# Designing a minibinder against a YtzH-like protein

The target was a YtzH-like protein from Bacillaceae.

Target sequence: MLTAKDQLTLLKDLLSEHAEDCCGTVAECQQIQRLVRFLIANNKVEDEQVQQILPAIYQYSLQAETSSNLNEHIVANQQQLNGWASSIEDLKYL

Its binding site was mostly helical. Target residues L2, L10, L14, L35 and F38 offered hydrophobic surface, D13, E17, D21 and E28 formed an acidic patch, and Q31 and R34 supplied further polar groups.

Starting binder, 87 residues: MKIKYKDYSLEEIIKLSFKYRFKDREEEAEKLKEESAKIILNKEEFKNYLLALIEVNADEDELDESSLAMIGSRLERLIKRYIKANQ

Modelled complex:
């Protein structure tokens, strides 16, 4: 049975890899959007810090998807991507 | 082409994912398929990662070629990172 931990692990990987690679794809932005929707809909994320960042991650992925230069958008948000990935990694429920 | 992923084993889904990920590079795909299936199916955390990938990419229990290729891309990154860490 899948848990929020498994979905958060995948989300963390997508965010950290964008920051590490400084590049990504529209498909990866769409995967981030779907993951955030699943995490919110599942109502299994009990950590208040992660609950607060999920909407921000969603907005980032929408902006990245529609950006005229996705890779420049990723670089511009590199600190934020690393911060979100670190917040998810620090969860007690992982 | 579309499949209902519930009709397939996880091993079959892994192999299909790499088939569509590497459709123009069959020699690389074949070697990676064997190593990847062994690693993913023997580690619970990697099995759960695959299940999360299926759930996020499926449309009403179906995966098309594009979705399978995206799953393959994520599995490739996971496996290459794992292999590098064990060198």
């Amino acid at each position: 049975m899948l848990t929020a931990k498994d979905q958060l692990t995948l989300l963390k990987d997508l965010l950290s890899e964008h920051a590490e690679d400084c590049c990504g794809t529209v498909a990866e932005c769409q995967q981030i959007q779907r993951l955030v929707r699943f995490l919110i809909a599942n109502n299994k994320v009990e950590d208040e810090q992660v609950q607060q960042i999920l909407p921000a991650i969603y907005q980032y992925s929408l902006q990245a998807e529609t950006s005229s230069n996705l890779n420049e958008h990723i670089v511009a948000n590199q600190q934020q991507l690393n911060g979100w990935a670190s917040s998810i990694e620090d969860l007690k429920y992982l | 082409m579309k499949i209902k992923y519930k009709d397939y084993s996880l091993e079959e889904i892994i192999k299909l994912s790499f088939k569509y990920r590497f459709k123009d590079r069959e020699e690389e795909a074949e070697k990676l398929k064997e190593e990847s299936a062994k690693i993913i199916l023997n580690k619970e955390e990697f099995k759960n990662y695959l299940l999360a990938l299926i759930e996020v990419n499926a449309d009403e229990d179906e995966l098309d070629e594009s979705s399978l290729a995206m799953i393959g891309s994520r599995l490739e990154r996971l496996i290459k990172r794992y292999i590098k860490a064990n060198q």

The binder's helix 3 lay against most of the hydrophobic residues, while arginines on helix 4 faced the acidic patch. All structures and outcomes described here were computed, and none was measured experimentally. Each candidate was made from the working design, meaning the best one so far, and its substitutions were carried forward only if it ranked higher. Substitutions always refer to the binder.

## R74Q

Binder R74, on helix 4, rested against target L14 and formed salt bridges with E17 and E28. With R74Q installed, the candidate was predicted to be a roughly equivalent binder, and the working design stayed as it was.

Glutamine traded those contacts for a hydrogen bond to target Q31. The new bond may have offset the loss, with binder R77 and R81 still supplying positive charge.

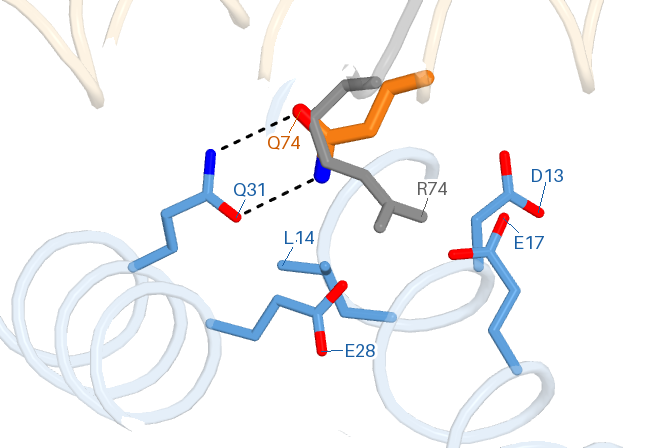
R74Q with target L14, E17, E28 and Q31, showing the old side chain in gray, the new one in orange and target residues in blue. These views use one predicted model apiece and draw its polar contacts as dashes; the text follows the consensus of the predictions, so the two can differ.

## V56A/R74Q/R77K

Binder V56, on helix 3, touched target R34 and L35 and made a backbone hydrogen bond with R34. On helix 4, R74 paired with target E17 and E28, and R77 with E17 and D21. The modeled complex suggested that V56A/R74Q/R77K tightened binding, and it became the working design.

A56 kept the backbone bond and sat against target Q31 and L35. Binder N57 also settled against Q31, Q74 hydrogen-bonded to it, and K77 paired with target E17. Alanine may have let helix 3 seat more snugly, but its contribution was not isolated.

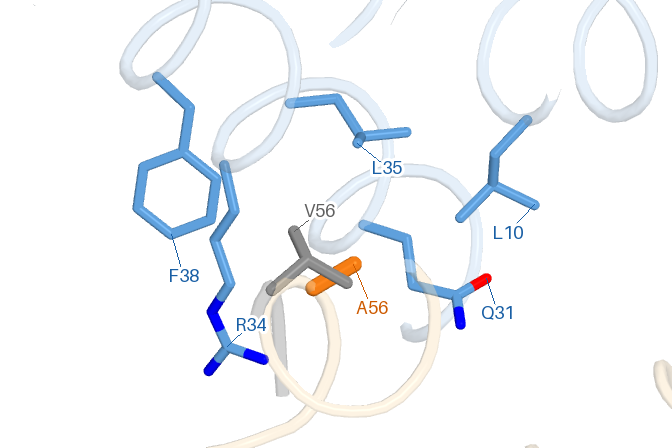
V56A with target Q31, R34 and L35.

## A56H

Binder A56 lay against target Q31 and L35, with its backbone bonded to R34. A56H was scored as a probable large impairment of binding.

The candidate could not be placed reliably on the target. An imidazole ring was probably too bulky for the space the methyl group had occupied.

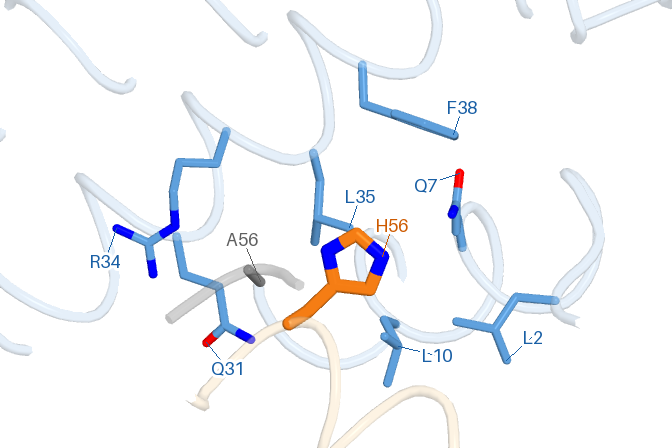
A56H with target Q7, L10, Q31, R34 and L35.

## I40L

Binder I40, on helix 2, had no lasting contact with the target. The computed verdict on I40L was that it destabilized binding.

Leucine also stayed off the target, while binder E55 lost its contact with target F38. Altered packing within the binder might have reached helix 3, but the contacts gave no clear explanation.

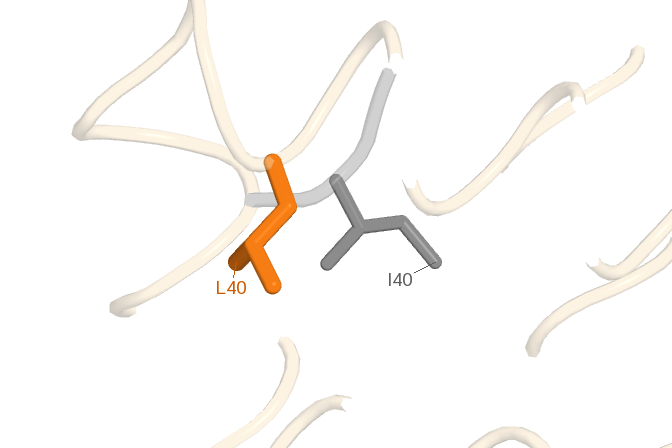
I40L, with no target residue near enough to be drawn.

## M70A

Binder M70, on helix 4, leaned on target A27 and E28. Compared with the working design, the predicted binding outcome for M70A was a large gain, and the substitution was carried forward.

Alanine only grazed target A27 and Q31, yet contacts appeared elsewhere. Binder A58 gained a backbone hydrogen bond to target R34, K77 added a salt bridge to target E28, and Q74 switched its hydrogen bond from target Q31 to E17. Methionine had probably acted as a wedge, keeping neighboring polar groups from their best partners.

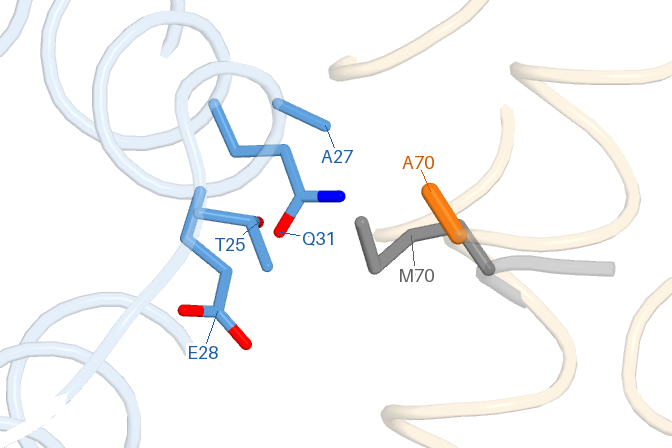
M70A with target A27, E28 and Q31.

## K33A/A37S/L51E

Binder K33 and A37, on helix 2, made no persistent target contact, whereas L51, on helix 3, touched target L2. Predicted binding was greatly diminished by K33A/A37S/L51E.

E51 still reached target L2, and the helix 2 positions stayed out of the interface. A carboxylate is a poor partner for leucine, and serine favors helices less than alanine does, so either change could have contributed.

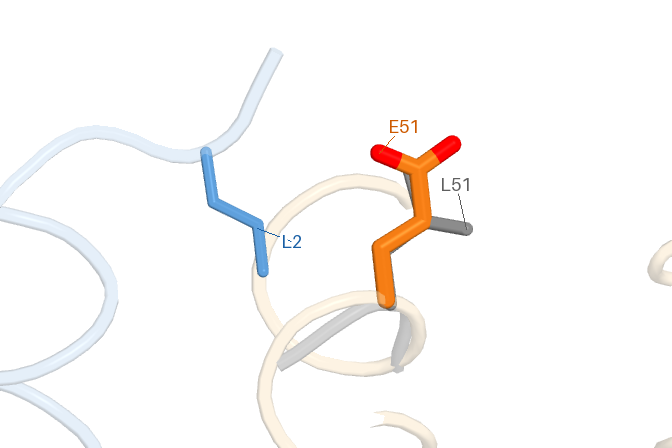
L51E beside target L2.

## N48K/A52L/A56V

Along binder helix 3, N48 touched target D6, A52 brushed target L2, D6 and L10, and A56 met target Q31 and L35. With N48K/A52L/A56V installed, the candidate was expected to be a far inferior binder.

K48 only skimmed target M1 and L2, L52 pressed against target L2 and L10, and V56 lacked the contact with target Q31. Binder Y49 also lost its hold on target T9 and D13. The added bulk may have levered helix 3 out of position.

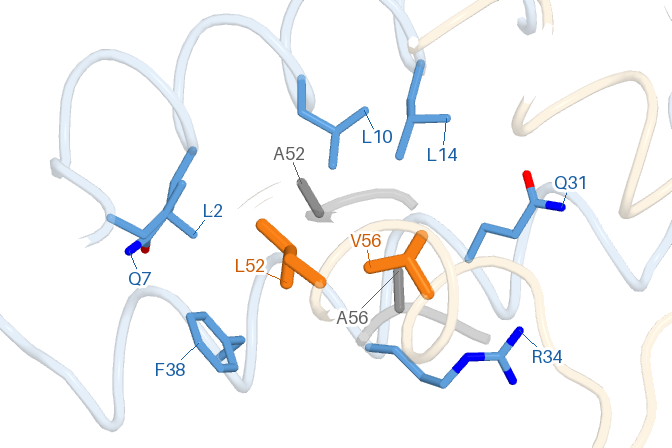
A56V and A52L with target L2, L10, Q31 and R34.

## A56V/K77R/R81K

Binder A56 sat against target Q31 and L35, K77 formed salt bridges with target E17 and E28, and R81 with target D13 and E17. The modeled complex suggested that A56V/K77R/R81K loosened binding greatly.

V56 kept alanine's contacts, but binder N57 lost its backbone bond to target R34. R77 paired with target E17 and D21, and K81 hardly reached target D13. Lysine's shorter reach at position 81 was a plausible cause, although the accompanying reversions could also have mattered.

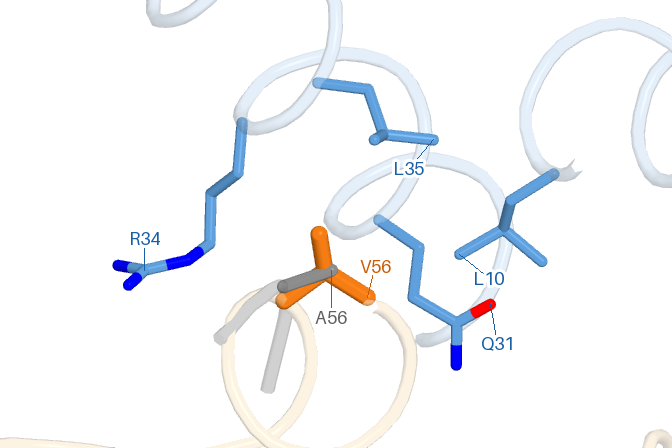
A56V with target L10, Q31, R34 and L35.

## N48Y/Y49F/A56S

Binder N48 touched target D6, and A56 touched target Q31 and L35. Binder Y49 lay across target T9, L10 and D13, hydrogen-bonding to D13. N48Y/Y49F/A56S was computed to be a probable severe impairment.

No dependable binding arrangement emerged. Phenylalanine lacks tyrosine's hydrogen-bonding hydroxyl, but that loss could not be separated from the extra bulk at position 48 or the polarity at 56.

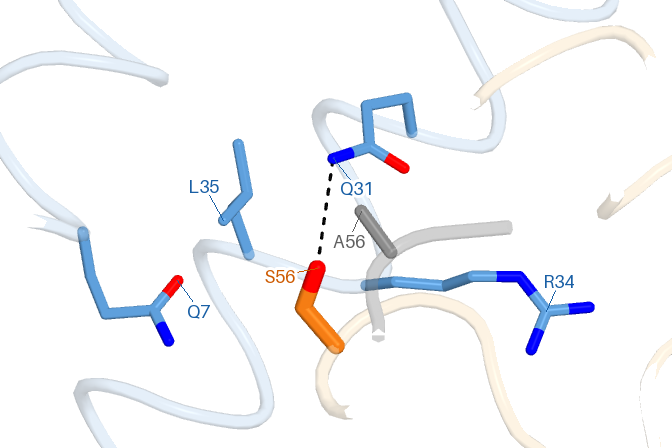
A56S with target Q7, Q31, R34 and L35.

## A52L/A56V/N57T

Binder A52 lightly touched target L2, D6 and L10, and A56 met target Q31 and L35. Binder N57 lay against target Q31 and hydrogen-bonded to it, with a backbone bond to R34. The predicted verdict on A52L/A56V/N57T was strongly destabilizing for binding.

L52 contacted target L2, D6, Q7 and L10, V56 exchanged target L35 for F38, and T57 preserved the hydrogen bonds. Helix 4 gained contacts, but binder N48, Y49 and L51 lost their packing against target D6, D13 and L2, respectively. The larger side chains seemed to make contacts at their neighbors' expense.

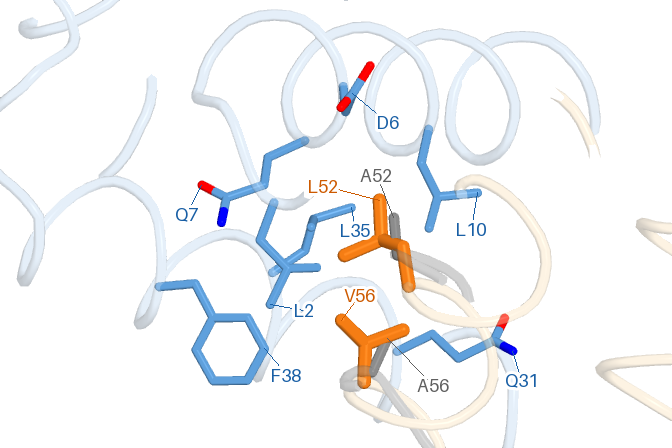
A56V and A52L with target L2, Q7, L10, Q31 and F38.

## L51F/L53F/N57Q

Binder L51 touched target L2, L53 touched target L10, and N57 engaged target Q31 and R34. Against the working design, the modeled binding outcome for L51F/L53F/N57Q was a large loss.

The binder's position on the target became uncertain. Every substitution enlarged a helix 3 side chain, so crowding was plausible, though none could be singled out.

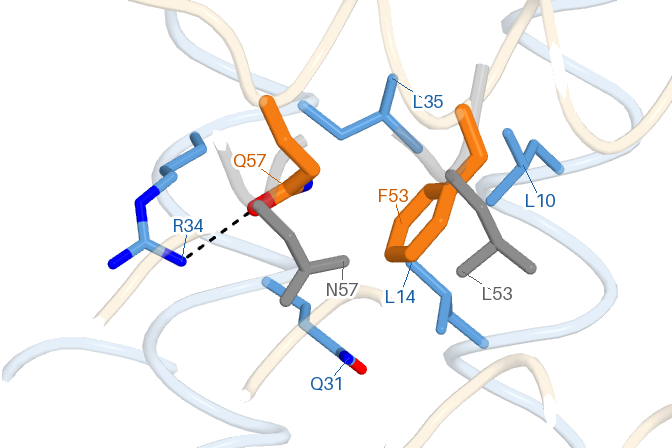
N57Q and L53F with target L10, L14, Q31 and R34.

## A52M/A58Q/Q74M

Binder A52 skimmed target L2, D6 and L10, the loop residue A58 made a backbone bond with target R34, and Q74 hydrogen-bonded to target E17. Computed binding was sharply diminished by A52M/A58Q/Q74M.

The binder shifted, with M52 against target L2, D6 and L10, M74 against target D13 and L14, and Q58 disengaged. New hydrogen bonds reached target Q30 and R34, but binder N48 and Y49 lost packing contacts. Bulk at position 52 or the loss of a polar partner for target E17 may have forced a poorer fit.

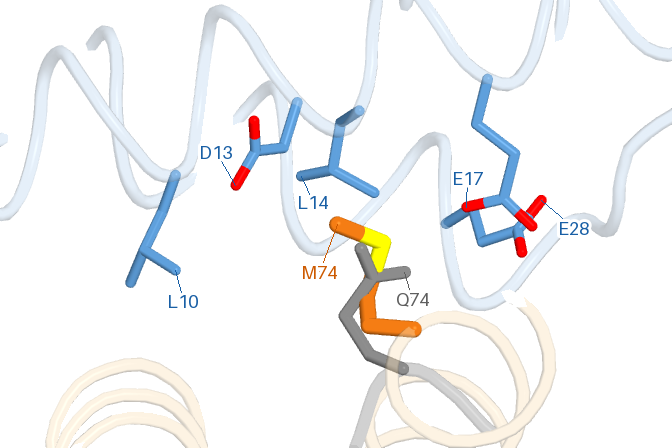
Q74M with target D13, L14 and E17.

## L10K/E26D/E55L

The binder's own L10, on helix 1, and E26, in a loop, had no stable target contact, while E55, on helix 3, touched target L2. With L10K/E26D/E55L installed, the candidate was predicted to be a superior binder and became the working design.

L55 lay against target F38, and binder K10 and D26 remained outside the interface. Removing a charge beside hydrophobic target residues could explain the gain, but indirect effects of the other substitutions were not excluded.

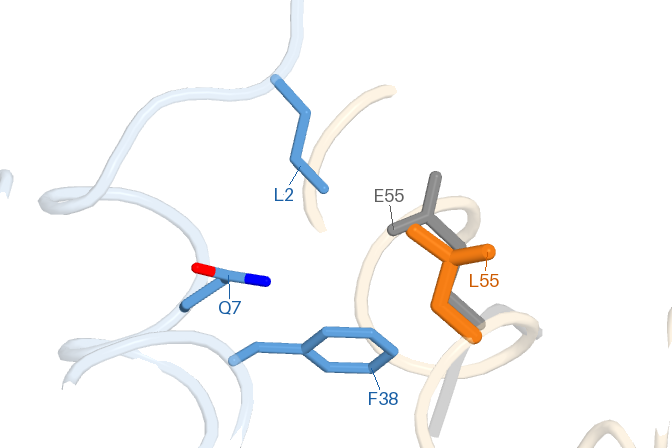
E55L with target L2, Q7 and F38.

## L55A

Binder L55 rested on target F38. The modeled complex suggested that L55A left binding essentially unchanged, so the working design kept leucine.

A55 only brushed target L2, and binder L51 lost its contact there. Meanwhile, A52 gained packing against target L10, and Q74 a hydrogen bond to target E28. The F38 contact therefore appeared dispensable, perhaps because these adjustments compensated.

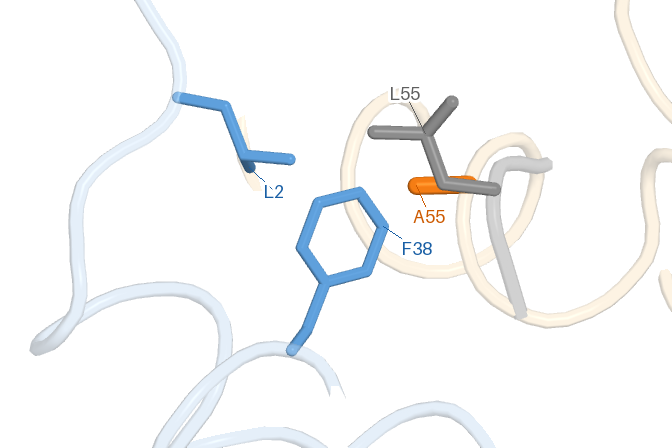
L55A with target L2 and F38.

## A52L

In the working design, binder A52 now sat against target Q7. A52L was rated a probable major impairment of predicted binding.

Modeling gave no trustworthy placement of the binder. This candidate isolated position 52 and suggested too little room there for leucine, consistent with the earlier combinations that enlarged it.

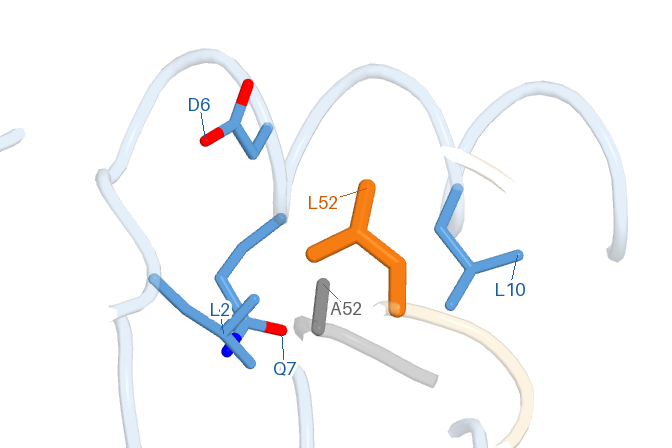
A52L with target L2, D6, Q7 and L10.

## L53I/K77R/L78Y

Binder L53 touched target L10, K77 paired with target E17 and E28, and L78, on helix 4, had no regular target partner. The computed verdict on L53I/K77R/L78Y was that it greatly destabilized binding.

The complex was too uncertain for contacts to be assigned. Branching near the backbone at position 53, altered charge geometry at 77 or a bulky ring at 78 could each have disturbed the fit.

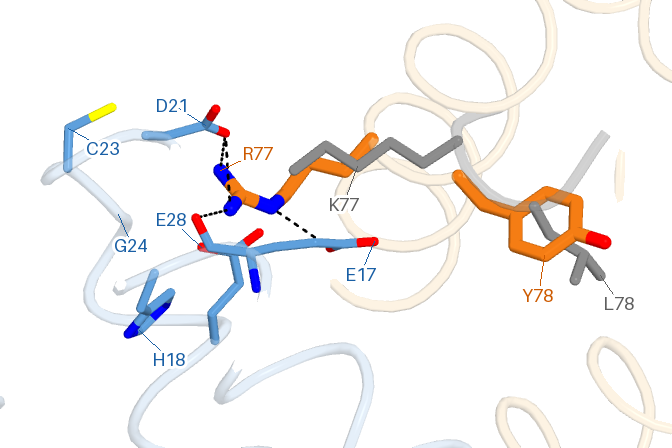
K77R and L78Y with target E17, H18, D21 and E28.

## E45H/N48I/L51Y

On binder helix 3, E45 made no sustained target contact, N48 touched target D6, and L51 touched target L2. Relative to the working design, the expected binding outcome for E45H/N48I/L51Y was a heavy loss.

No well-defined complex was obtained, leaving the cause open. Isoleucine may have suited the acidic target D6 poorly, or tyrosine may have crowded target L2.

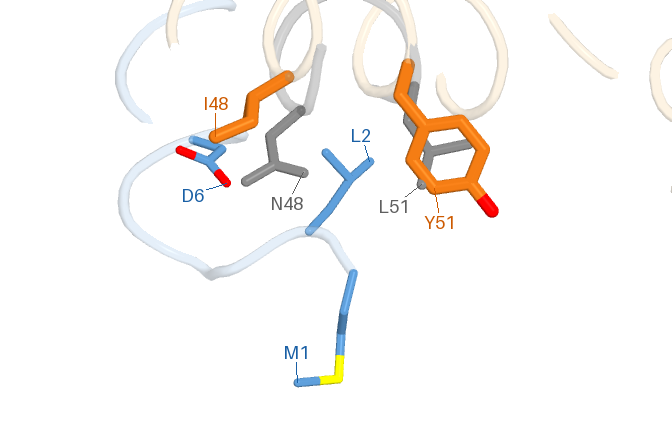
N48I and L51Y with target M1, L2 and D6.

## A70I

Binder A70 made only glancing contact with target A27 and Q31. Predicted binding was greatly diminished by A70I.

Isoleucine pressed against target A27, and binder Q74 swung from target E17 back to Q31. Binder L55 and K77 lost their packing against target F38 and E17, respectively. Q74 had taken the same partner when position 70 was methionine, supporting the inference that bulk here obstructed the fit of helix 4.

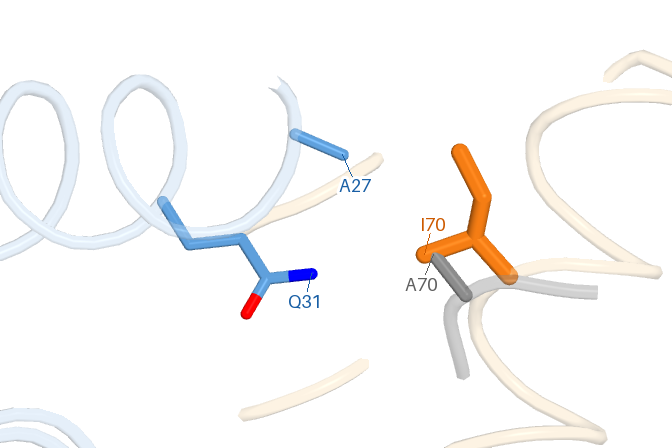
A70I with target A27 and Q31.

## A52L/A56I/N57S

Binder A52 touched target Q7, A56 met target Q31 and L35, and N57 bonded to target Q31 and R34. With A52L/A56I/N57S installed, the candidate was predicted to be a much poorer binder.

It found no convincing position on the target. A52L alone had done likewise and may have sufficed, so the effects of the other substitutions remained unresolved.

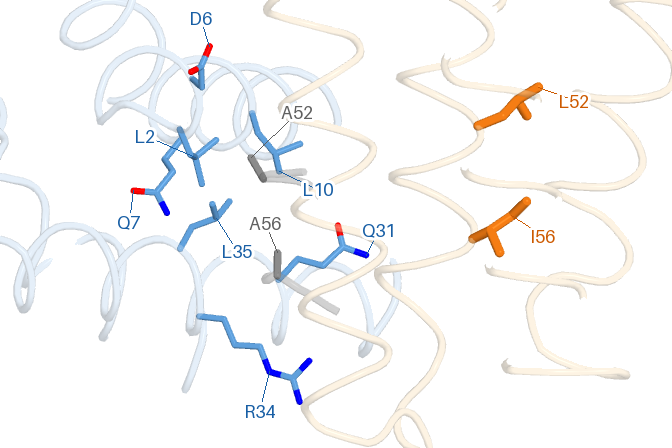
A56I and A52L, laid onto the earlier design's pose, with target Q7, L10, Q31 and L35.

## L10K/E26D/E55L/V56A/M70A/R74Q/R77K

The best design overall combined V56A/R74Q/R77K, M70A and L10K/E26D/E55L. It was predicted to bind far better than the starting binder, and its interface was modeled with confidence.

Final sequence: MKIKYKDYSKEEIIKLSFKYRFKDRDEEAEKLKEESAKIILNKEEFKNYLLALILANADEDELDESSLAAIGSQLEKLIKRYIKANQ

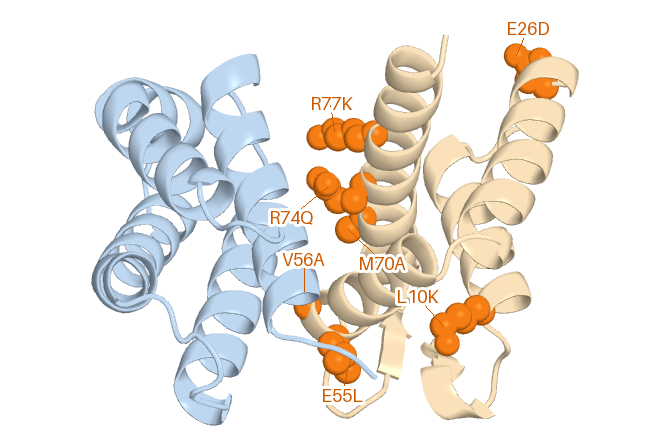
The final complex, with the target in pale blue, the binder in pale orange and side chains that differ from the start as orange spheres.

## What the target wanted from a binder

The predictions favored alanine at binder positions 52, 56 and 70, where the helices appeared to approach the target closely. A single substitution to a bulkier residue at any of them caused a large predicted loss.

Around these small residues, the favored helix 3 placed N48 against target D6, Y49 across target T9, L10 and D13, and leucines 51 and 53 against target L2 and L10. Binder N57 hydrogen-bonded to target Q31, and positions 56 to 58 made backbone bonds with target R34. Position 55 accepted leucine or alanine. On helix 4, the predictions favored polar Q74 and positively charged K77 and R81 facing target D13, E17 and E28, although arginine had served about equally at 74 in the starting binder.

The clearest thing to avoid was bulk at the alanine positions, even when it created new contacts. The predictions also disfavored I40L, away from the interface. Charged or aromatic residues at 51 and replacements of N48, Y49, L53, N57 or R81 fared poorly too, but were tested only in combinations, so those warnings were less certain.